The binder, an antibody Fv, covered a mostly helical face of a stress responsive A/B barrel domain from Eubacteriales. This surface mixed exposed nonpolar side chains with glutamates and arginines, and extended onto neighbouring loops and strands.

Target sequence: MVRHVIIWDLKEGLTDRESVKAEIKQKLEALAGVVPGLAEIHVYTDLLDSSKGDLMLDSLFESREALAGYQIHPEHLKAAEVVRGAASHRSCADIEI

Starting design: VH: QVQLVQSGAEVKKPGASVKVSCKASGYTITNSLINWVRQAPGQGLEWMGWIFSGWDEKDYAQKVQGRVTMTADTSTSTAYMDLRSLRSDDTAVYYCARLDYYEKSYVIDVWGQGTTVTVSS VL: DIVMTQTPLSLSVTPGQPASISCKSSQSVKNGRGTNNLYWYLQKPGQPPQLLIYEASKRFSGVPDRFSGSGSGTDFTLKISRVEAEDVGIYYCMQMRHLPLTFGQGTKVEIK

Predicted starting complex, target first:
Amino acid sequence: MVRHVIIWDLKEGLTDRESVKAEIKQKLEALAGVVPGLAEIHVYTDLLDSSKGDLMLDSLFESREALAGYQIHPEHLKAAEVVRGAASHRSCADIEI
Amino acid sequence: QVQLVQSGAEVKKPGASVKVSCKASGYTITNSLINWVRQAPGQGLEWMGWIFSGWDEKDYAQKVQGRVTMTADTSTSTAYMDLRSLRSDDTAVYYCARLDYYEKSYVIDVWGQGTTVTVSS
Amino acid sequence: DIVMTQTPLSLSVTPGQPASISCKSSQSVKNGRGTNNLYWYLQKPGQPPQLLIYEASKRFSGVPDRFSGSGSGTDFTLKISRVEAEDVGIYYCMQMRHLPLTFGQGTKVEIK
């Protein structure tokens, strides 16, 4: 199994930051049961003050192949477009478990 | 009509490097996953790795880890594979190939024409 | 690494006769949803590989219905119901269940 974690910083000056976070959460979590090999997906929008970042994705895939496929899945690409428009920085950690 | 068009044949000496290009035609490689696969003369196919152009994420086969760098330039719709410290057993045809989502499945559907790399002293 | 073993490595077939190629994997290529991440490719002389079959049994776009795939888990078969001259080449099975992606050794099919 592969755990895929992303932390995003949102752009400064975004209008309605809470609405943007909610949209990203909704679109990414809707991939559950849609993307082959995606076992778990959660987006956290209310990070503790000790965090460096505004949003966190925590996802679990059956394999590295499933994670790679997710990257190009049409429904994920739609969600990724919203993120790309809103995010200024992206950090990624992938671990095999 | 989607095509992957690769750079021309290369002749190299042991210890040199080679960089093969793979240009998308009929689509752009933005948010695309490109595999690199090689085939030694008279041999089967060997996967070398893949790169996702959207976030510059990649996985390499263990056999070439440390000697290969895969990159993508979305502005020119071109992927690259750079293989360093060449050995005679790196002599092969090198293919780029696209991973696509087709009929609810992932498939490697489009292959470049291949680039022959010959490593000889 | 998942080792993919093809048999036979070479076939010589009379035009219009059937051909059958076996592919066995050292580990299951079935994912948690029950899908076989198994593919068949044809490499015609002087050409890159072309996709014939995905998910072990589904024909890719434009592939003639004389090609059929079957099997599950670790044992797979490609059948050509009537071999034609244009089917000459080397057939590879490939798995995409685990990295690295691995191919069988190839089966050369030729007409006699």
């Amino acid at each position: 199994m592969v755990r895929h974690v992303i932390i995003w910083d949102l752009k400064e000056g975004l209008t309605d930051r809470e609405s943007v976070k909610a949209e990203i959460k909704q679109k990414l979590e809707a991939l559950a049961g849609v993307v082959p090999g995606l076992a778990e997906i959660h987006v956290y929008t209310d990070l503790l003050d000790s965090s460096k970042g505004d949003l966190m994705l925590d996802s679990l895939f059956e394999s590295r192949e499933a994670l790679a496929g997710y990257q190009i899945h049409p429904e994920h690409l739609k969600a990724a477009e919203v993120v790309r428009g809103a995010a200024s920085h992206r950090s990624c950690a992938d671990i095999e478990i | 009509q989607v095509q992957l068009v690769q750079s021309g044949a290369e002749v190299k000496k042991p210890g040199a490097s080679v960089k093969v290009s793979c240009k998308a035609s009929g689509y752009t490689i933005t948010n695309s996953l490109i595999n690199w696969v090689r085939q030694a003369p008279g041999q089967g196919l060997e996967w070398m790795g893949w790169i996702f152009s959207g976030w510059d994420e990649k996985d390499y086969a263990q056999k070439v880890q440390g000697r290969v760098t895969m990159t993508a330039d979305t502005s020119t719709s071109t992927a690259y594979m750079d293989l360093r410290s060449l050995r005679s057993d790196d002599t092969a045809v090198y293919y780029c190939a696209r991973l696509d989502y087709y009929e609810k499945s992932y498939v490697i559907d489009v292959w470049g024409q291949g680039t022959t790399v010959t490593v000889s002293s | 690494d998942i080792v993919m073993t093809q048999t036979p490595l070479s076939l010589s077939v009379t035009p219009g006769q059937p051909a059958s190629i076996s592919c066995k994997s050292s580990q299951s290529v079935k994912n948690g949803r029950g899908t076989n991440n198994l593919y068949w490719y044809l490499q015609k002389p002087g050409q890159p590989p072309q996709l014939l079959i995905y998910e072990a049994s589904k024909r890719f776009s434009g592939v003639p219905d004389r090609f059929s795939g079957s099997g599950s888990g670790t044992d797979f078969t490609l059948k050509i119901s009537r071999v034609e001259a244009e089917d000459v080449g080397i057939y590879y099975c490939m798995q995409m269940r685990h990295l690295p992606l691995t191919f069988g050794q190839g089966t050369k099919v030729e007409i006699k």

All structures and outcomes were computed rather than measured, with each swap judged from a predicted interface. Numbering runs sequentially along each chain. Binder residues are marked VH or VL, and unmarked residues belong to the target. Each design was built on the best one so far, called the template.

## Design 1: VH 32 and 50

With VH serine 32 to tyrosine and VH tryptophan 50 to histidine, one would expect far weaker binding than with the starting template. The serine had grazed target Ile72, and the tryptophan had rested against Glu65 and Ala68. The variant could not be placed reliably. Losing the broad indole ring and crowding a small site were both plausible causes.

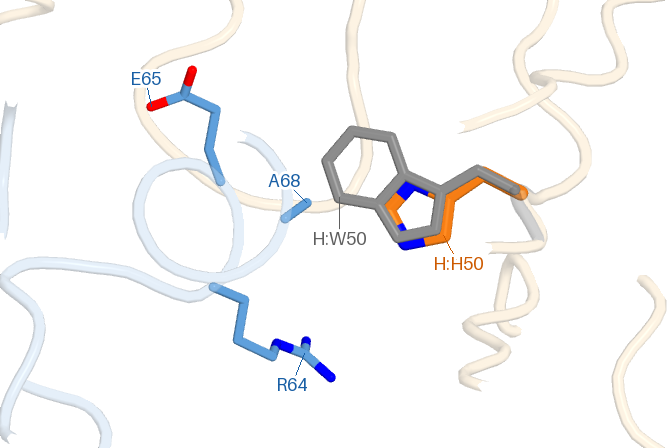
VH tryptophan 50 (gray) to histidine (orange), overlaid on the template's pose, with target Arg64, Glu65 and Ala68 in blue. Only one of the repeated predictions is pictured each time, with dashes for its possible hydrogen bonds; the text counts only contacts that most of the models share.

## Design 2: VL 99

For VL leucine 99 to threonine, the predicted interface bound about as well, and the template stayed. The leucine had leaned on target Arg64, whereas the threonine met Glu65 and hydrogen-bonded to it through the backbone. A backbone hydrogen bond from VL Gly32 to Glu62 disappeared, perhaps offsetting that gain.

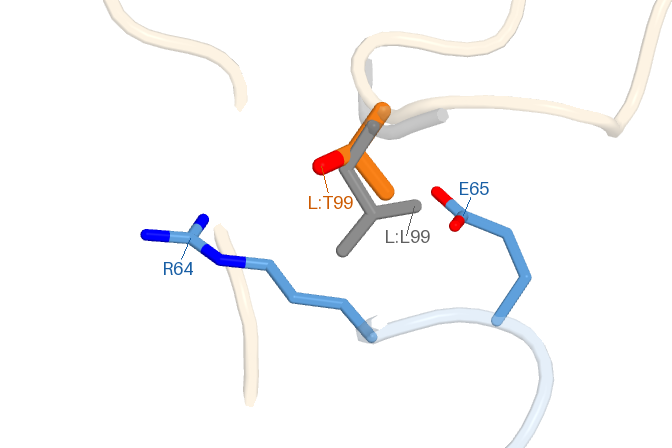
VL leucine 99 to threonine, with target Arg64 and Glu65.

## Design 3: VH 54 and 59

Modelling VH glycine 54 to glutamate with VH aspartate 59 to arginine suggested far poorer binding. The glycine had skimmed target Arg84, and the aspartate had formed a salt bridge with Arg64. No dependable complex emerged. Two facing arginines would probably repel, although replacing a flexible glycine could also have disturbed the loop.

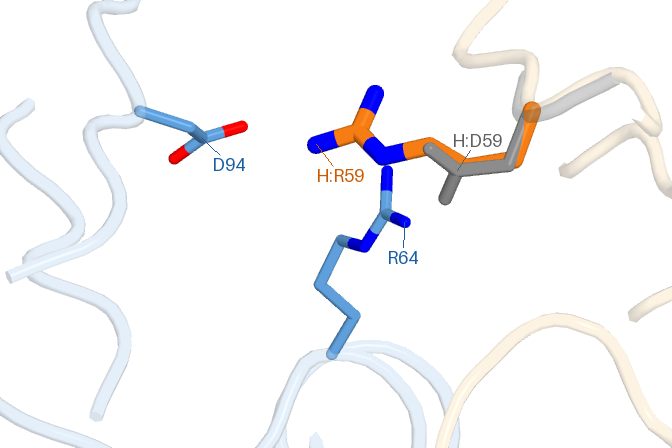
VH aspartate 59 to arginine, overlaid on the template's pose, with target Arg64 and Asp94.

## Design 4: VH 50 and 106

After VH tryptophan 50 to asparagine and VH tyrosine 106 to threonine, much weaker binding was expected. The tryptophan had covered target Glu65 and Ala68. The tyrosine had lain against Pro36, Gly69 and Ile72, hydrogen-bonding to the Gly69 backbone. The new pose was uncertain, but removing both aromatic rings presumably sacrificed considerable contact surface.

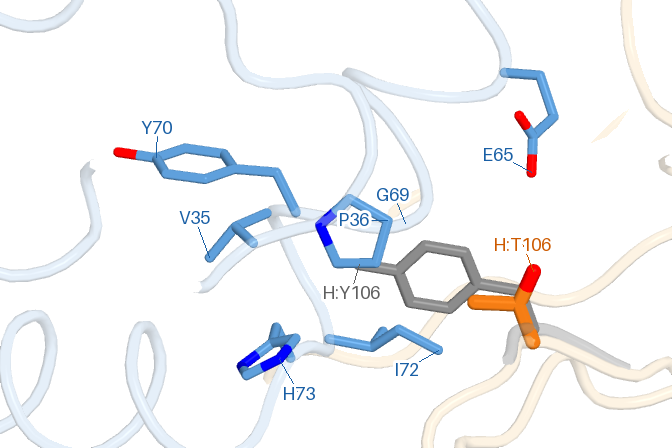
VH tyrosine 106 to threonine, overlaid on the template's pose, near target Pro36, Gly69 and Ile72.

## Design 5: VH 59 and 100

For VH aspartate 59 to asparagine with VH aspartate 100 to glutamate, the modelled interface bound much as before, leaving the template unchanged. The salt bridge to target Arg64 became a hydrogen bond, so a neutral partner apparently could serve there. Either acid at VH 100 only brushed Ile72.

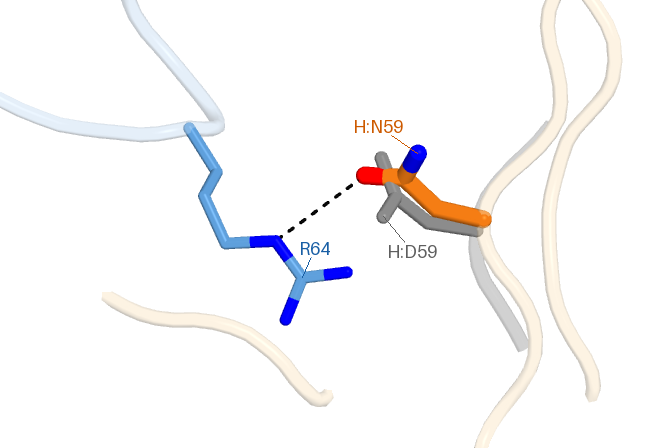
VH aspartate 59 to asparagine, with target Arg64.

## Design 6: VH 52 and 106

The prediction for VH phenylalanine 52 to leucine with VH tyrosine 106 to asparagine suggested far poorer binding. The phenylalanine had contacted target Gln71 and Ile72, and the tyrosine had spanned Pro36, Gly69 and Ile72. Reduced nonpolar cover around Ile72 was a possible cause, but there was no trustworthy pose to inspect.

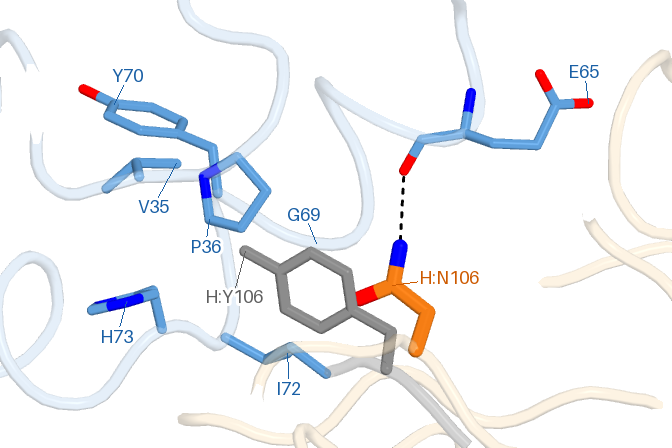
VH tyrosine 106 to asparagine, near target Pro36, Gly69 and Ile72.

## Design 7: VH 100 and 106

With VH aspartate 100 to valine and VH tyrosine 106 to isoleucine, one would expect far tighter binding, and this design became the template. The valine, like the aspartate, hardly reached target Ile72. The isoleucine exchanged the tyrosine's packing and hydrogen bond for glancing contact with Glu65, Gly69 and Ile72.

Nearby, VH Leu33 settled against Ile72, and VH Tyr101 shifted its packing from Pro36 to Gly69 and Ile72. Hydrogen bonds from VH Tyr101 to His73 and VH Asn31 to Arg84 were lost. Closer nonpolar enclosure of Ile72 may have outweighed these losses, though neither swap could be credited alone.

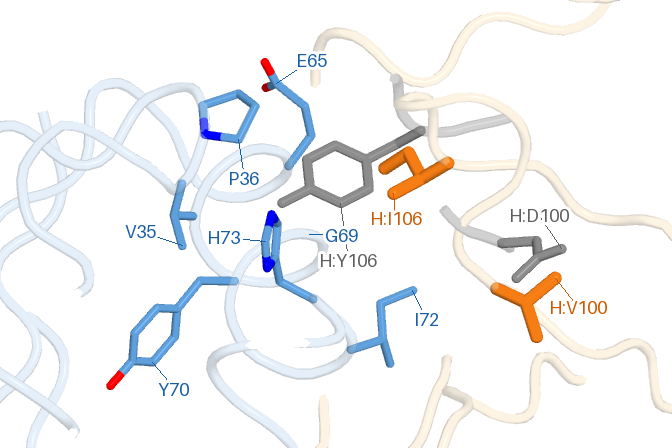
VH tyrosine 106 to isoleucine and VH aspartate 100 to valine, near target Glu65, Gly69 and Ile72.

## Design 8: VH 33

For VH leucine 33 to aspartate, the predicted interface bound far worse. The leucine had sat against target Ala68 and Ile72, and the variant found no convincing placement. A carboxylate on this nonpolar patch would probably shed water without gaining a polar partner.

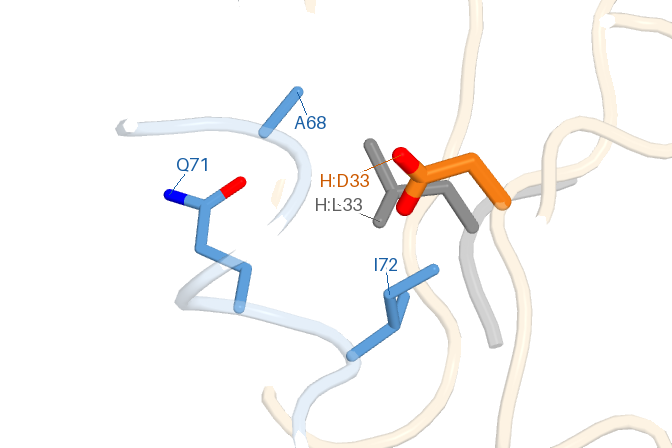
VH leucine 33 to aspartate, with target Ala68, Gln71 and Ile72.

## Design 9: VH 101 and VL 99

Modelling VH tyrosine 101 to glutamine with VL leucine 99 to tyrosine suggested essentially unchanged binding, and neither swap was kept. The glutamine preserved contact with target Ile72, His73 and Pro74, while a hydrogen bond to the Gly69 backbone replaced packing there. The new tyrosine met Arg64 as the leucine had. Despite shifts elsewhere, both replacements seemed to fill the old roles.

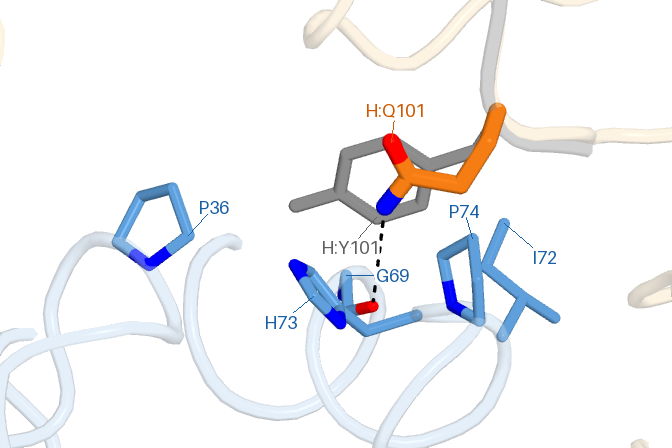
VH tyrosine 101 to glutamine, near target Gly69, Ile72, His73 and Pro74.

## Design 10: VH 32 and 59

After VH serine 32 to tyrosine and VH aspartate 59 to glutamine, much weaker binding was expected. The tyrosine, like the serine, only grazed target Ile72. The glutamine gave up the salt bridge and scarcely reached Arg64, where asparagine had managed a hydrogen bond. That missing partnership may have mattered, as may the added bulk at VH 32.

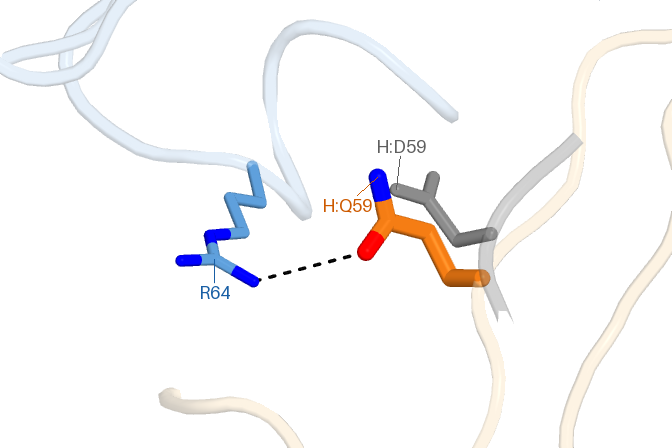
VH aspartate 59 to glutamine, with target Arg64.

## Design 11: VL 37

For VL asparagine 37 to leucine, the computed interface bound better, and the swap joined the template. A hydrogen bond to target Glu65 gave way to packing against it. Meanwhile VL Arg33 gained a salt bridge to Glu65 and contact with Gly37. Glutamate has a nonpolar stem and a charged tip, so leucine and arginine together plausibly suited it better.

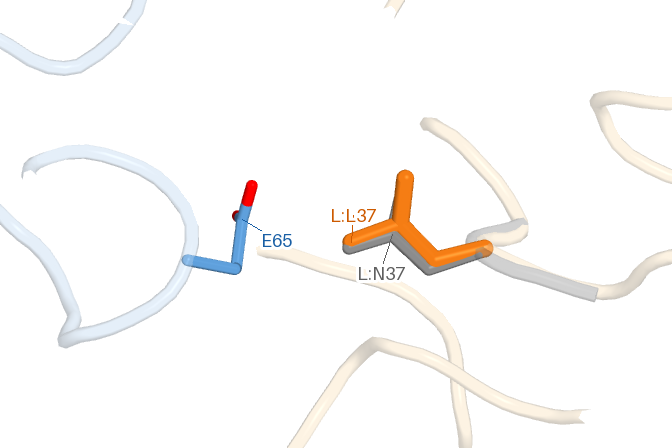
VL asparagine 37 to leucine, with target Glu65.

## Design 12: VH 32 and 50

The prediction for VH serine 32 to tyrosine with VH tryptophan 50 to glutamine suggested far poorer binding. VH 32 remained marginal to target Ile72, while the glutamine lost the tryptophan's contact with Ala68 and merely skimmed Arg64. VH Trp55 also left Ala80, and VL Arg33 lost its bridge to Glu65. The indole may have supported the wider interface, but the accompanying tyrosine clouded that inference.

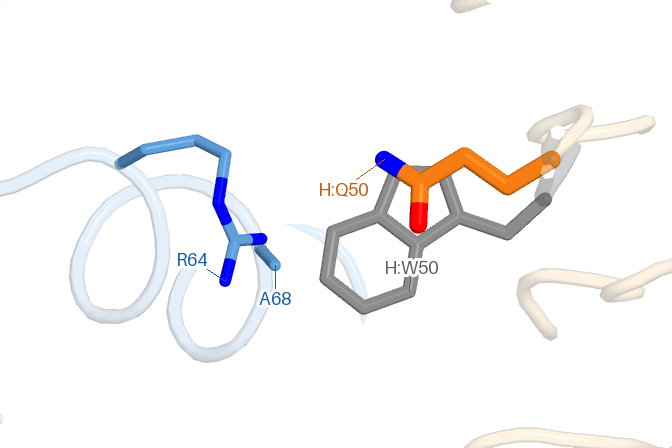
VH tryptophan 50 to glutamine, with target Arg64 and Ala68.

## Design 13: VL 33 and 99

With VL arginine 33 to leucine and VL leucine 99 to valine, one would expect about equally tight binding, so the template stood. The new leucine retained target Pro36 but lost Gly37 and the salt bridges to Glu62 and Glu65. The valine still met Arg64, and VL Gly32 gained a backbone hydrogen bond to Glu62. The bridges thus appeared dispensable, hinting that packing mattered more in design 11.

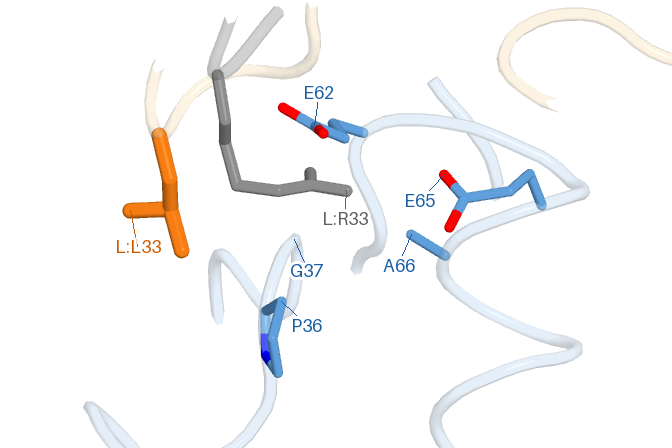
VL arginine 33 to leucine, near target Pro36, Gly37, Glu62 and Glu65.

## Design 14: VH 33 and VL 96

For VH leucine 33 to phenylalanine with VL methionine 96 to leucine, the predicted interface bound better, and both swaps were carried forward. In the template, VH Leu33 had packed only against target Ile72, whereas the ring reached Ala68 and Gln71 too. VH Trp50 gained contact with Arg64 and VH Ile106 with Ile72, while VH Tyr101 left Gly69. Either residue at VL 96 just brushed Glu65. Broader coverage of the helix was a reasonable explanation, although the swaps were never separated.

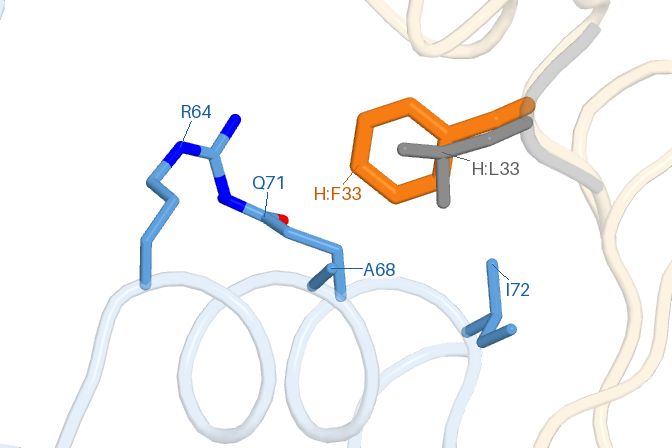
VH leucine 33 to phenylalanine, with target Arg64, Ala68, Gln71 and Ile72.

## Design 15: VH 52

Modelling VH phenylalanine 52 to leucine suggested little change in binding, and the swap was not adopted. The leucine kept contact with target Gln71 but lost Ile72, and VH Trp50 lost its packing against Arg64. This tolerance pointed toward VH Asn106 as the liability in design 6, although the template had since changed.

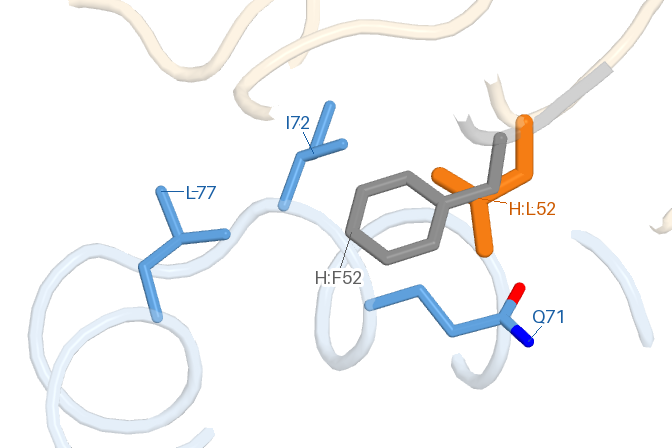
VH phenylalanine 52 to leucine, with target Gln71, Ile72 and Leu77.

## What the predictions favored

Design 14, which included the swaps of designs 7 and 11, ranked best. Its interface was confidently modelled, and its predicted binding was far better than at the start.

Final design: VH: QVQLVQSGAEVKKPGASVKVSCKASGYTITNSFINWVRQAPGQGLEWMGWIFSGWDEKDYAQKVQGRVTMTADTSTSTAYMDLRSLRSDDTAVYYCARLVYYEKSIVIDVWGQGTTVTVSS VL: DIVMTQTPLSLSVTPGQPASISCKSSQSVKNGRGTNLLYWYLQKPGQPPQLLIYEASKRFSGVPDRFSGSGSGTDFTLKISRVEAEDVGIYYCMQLRHLPLTFGQGTKVEIK

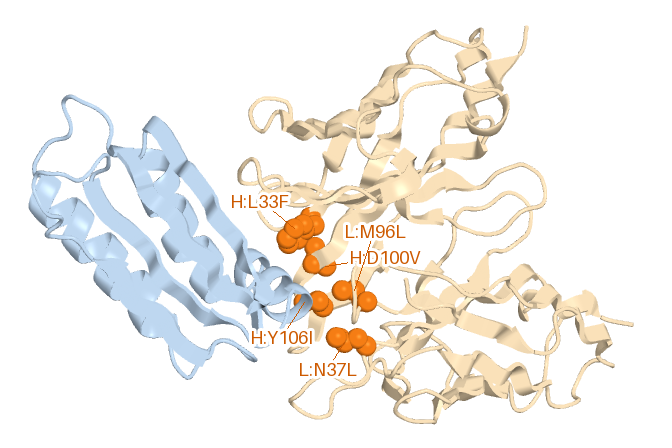
The final complex, with the target pale blue, the binder pale orange and side chains differing from the start as orange spheres.

The predictions favored nonpolar cover over target Ala68 and Ile72, best supplied with phenylalanine at VH 33 and the pairing of VH Val100 with VH Ile106. They also favored tryptophan at VH 50, a short partner for Arg64 at VH 59 (aspartate or asparagine), and leucine at VL 37 against Glu65. VH 52, VH 101, VL 33 and VL 99 accepted alternatives. VH Trp55 and VH Glu57 engaged Arg90, but their importance went untested.

The clearest thing to avoid was an acid at VH 33. Tyrosine at VH 32, smaller polar residues at VH 50 or 106, glutamate at VH 54, and arginine or glutamine at VH 59 all accompanied large predicted losses, though only in paired swaps. Overall, close nonpolar packing along the helix appeared to count for more than preserving every hydrogen bond.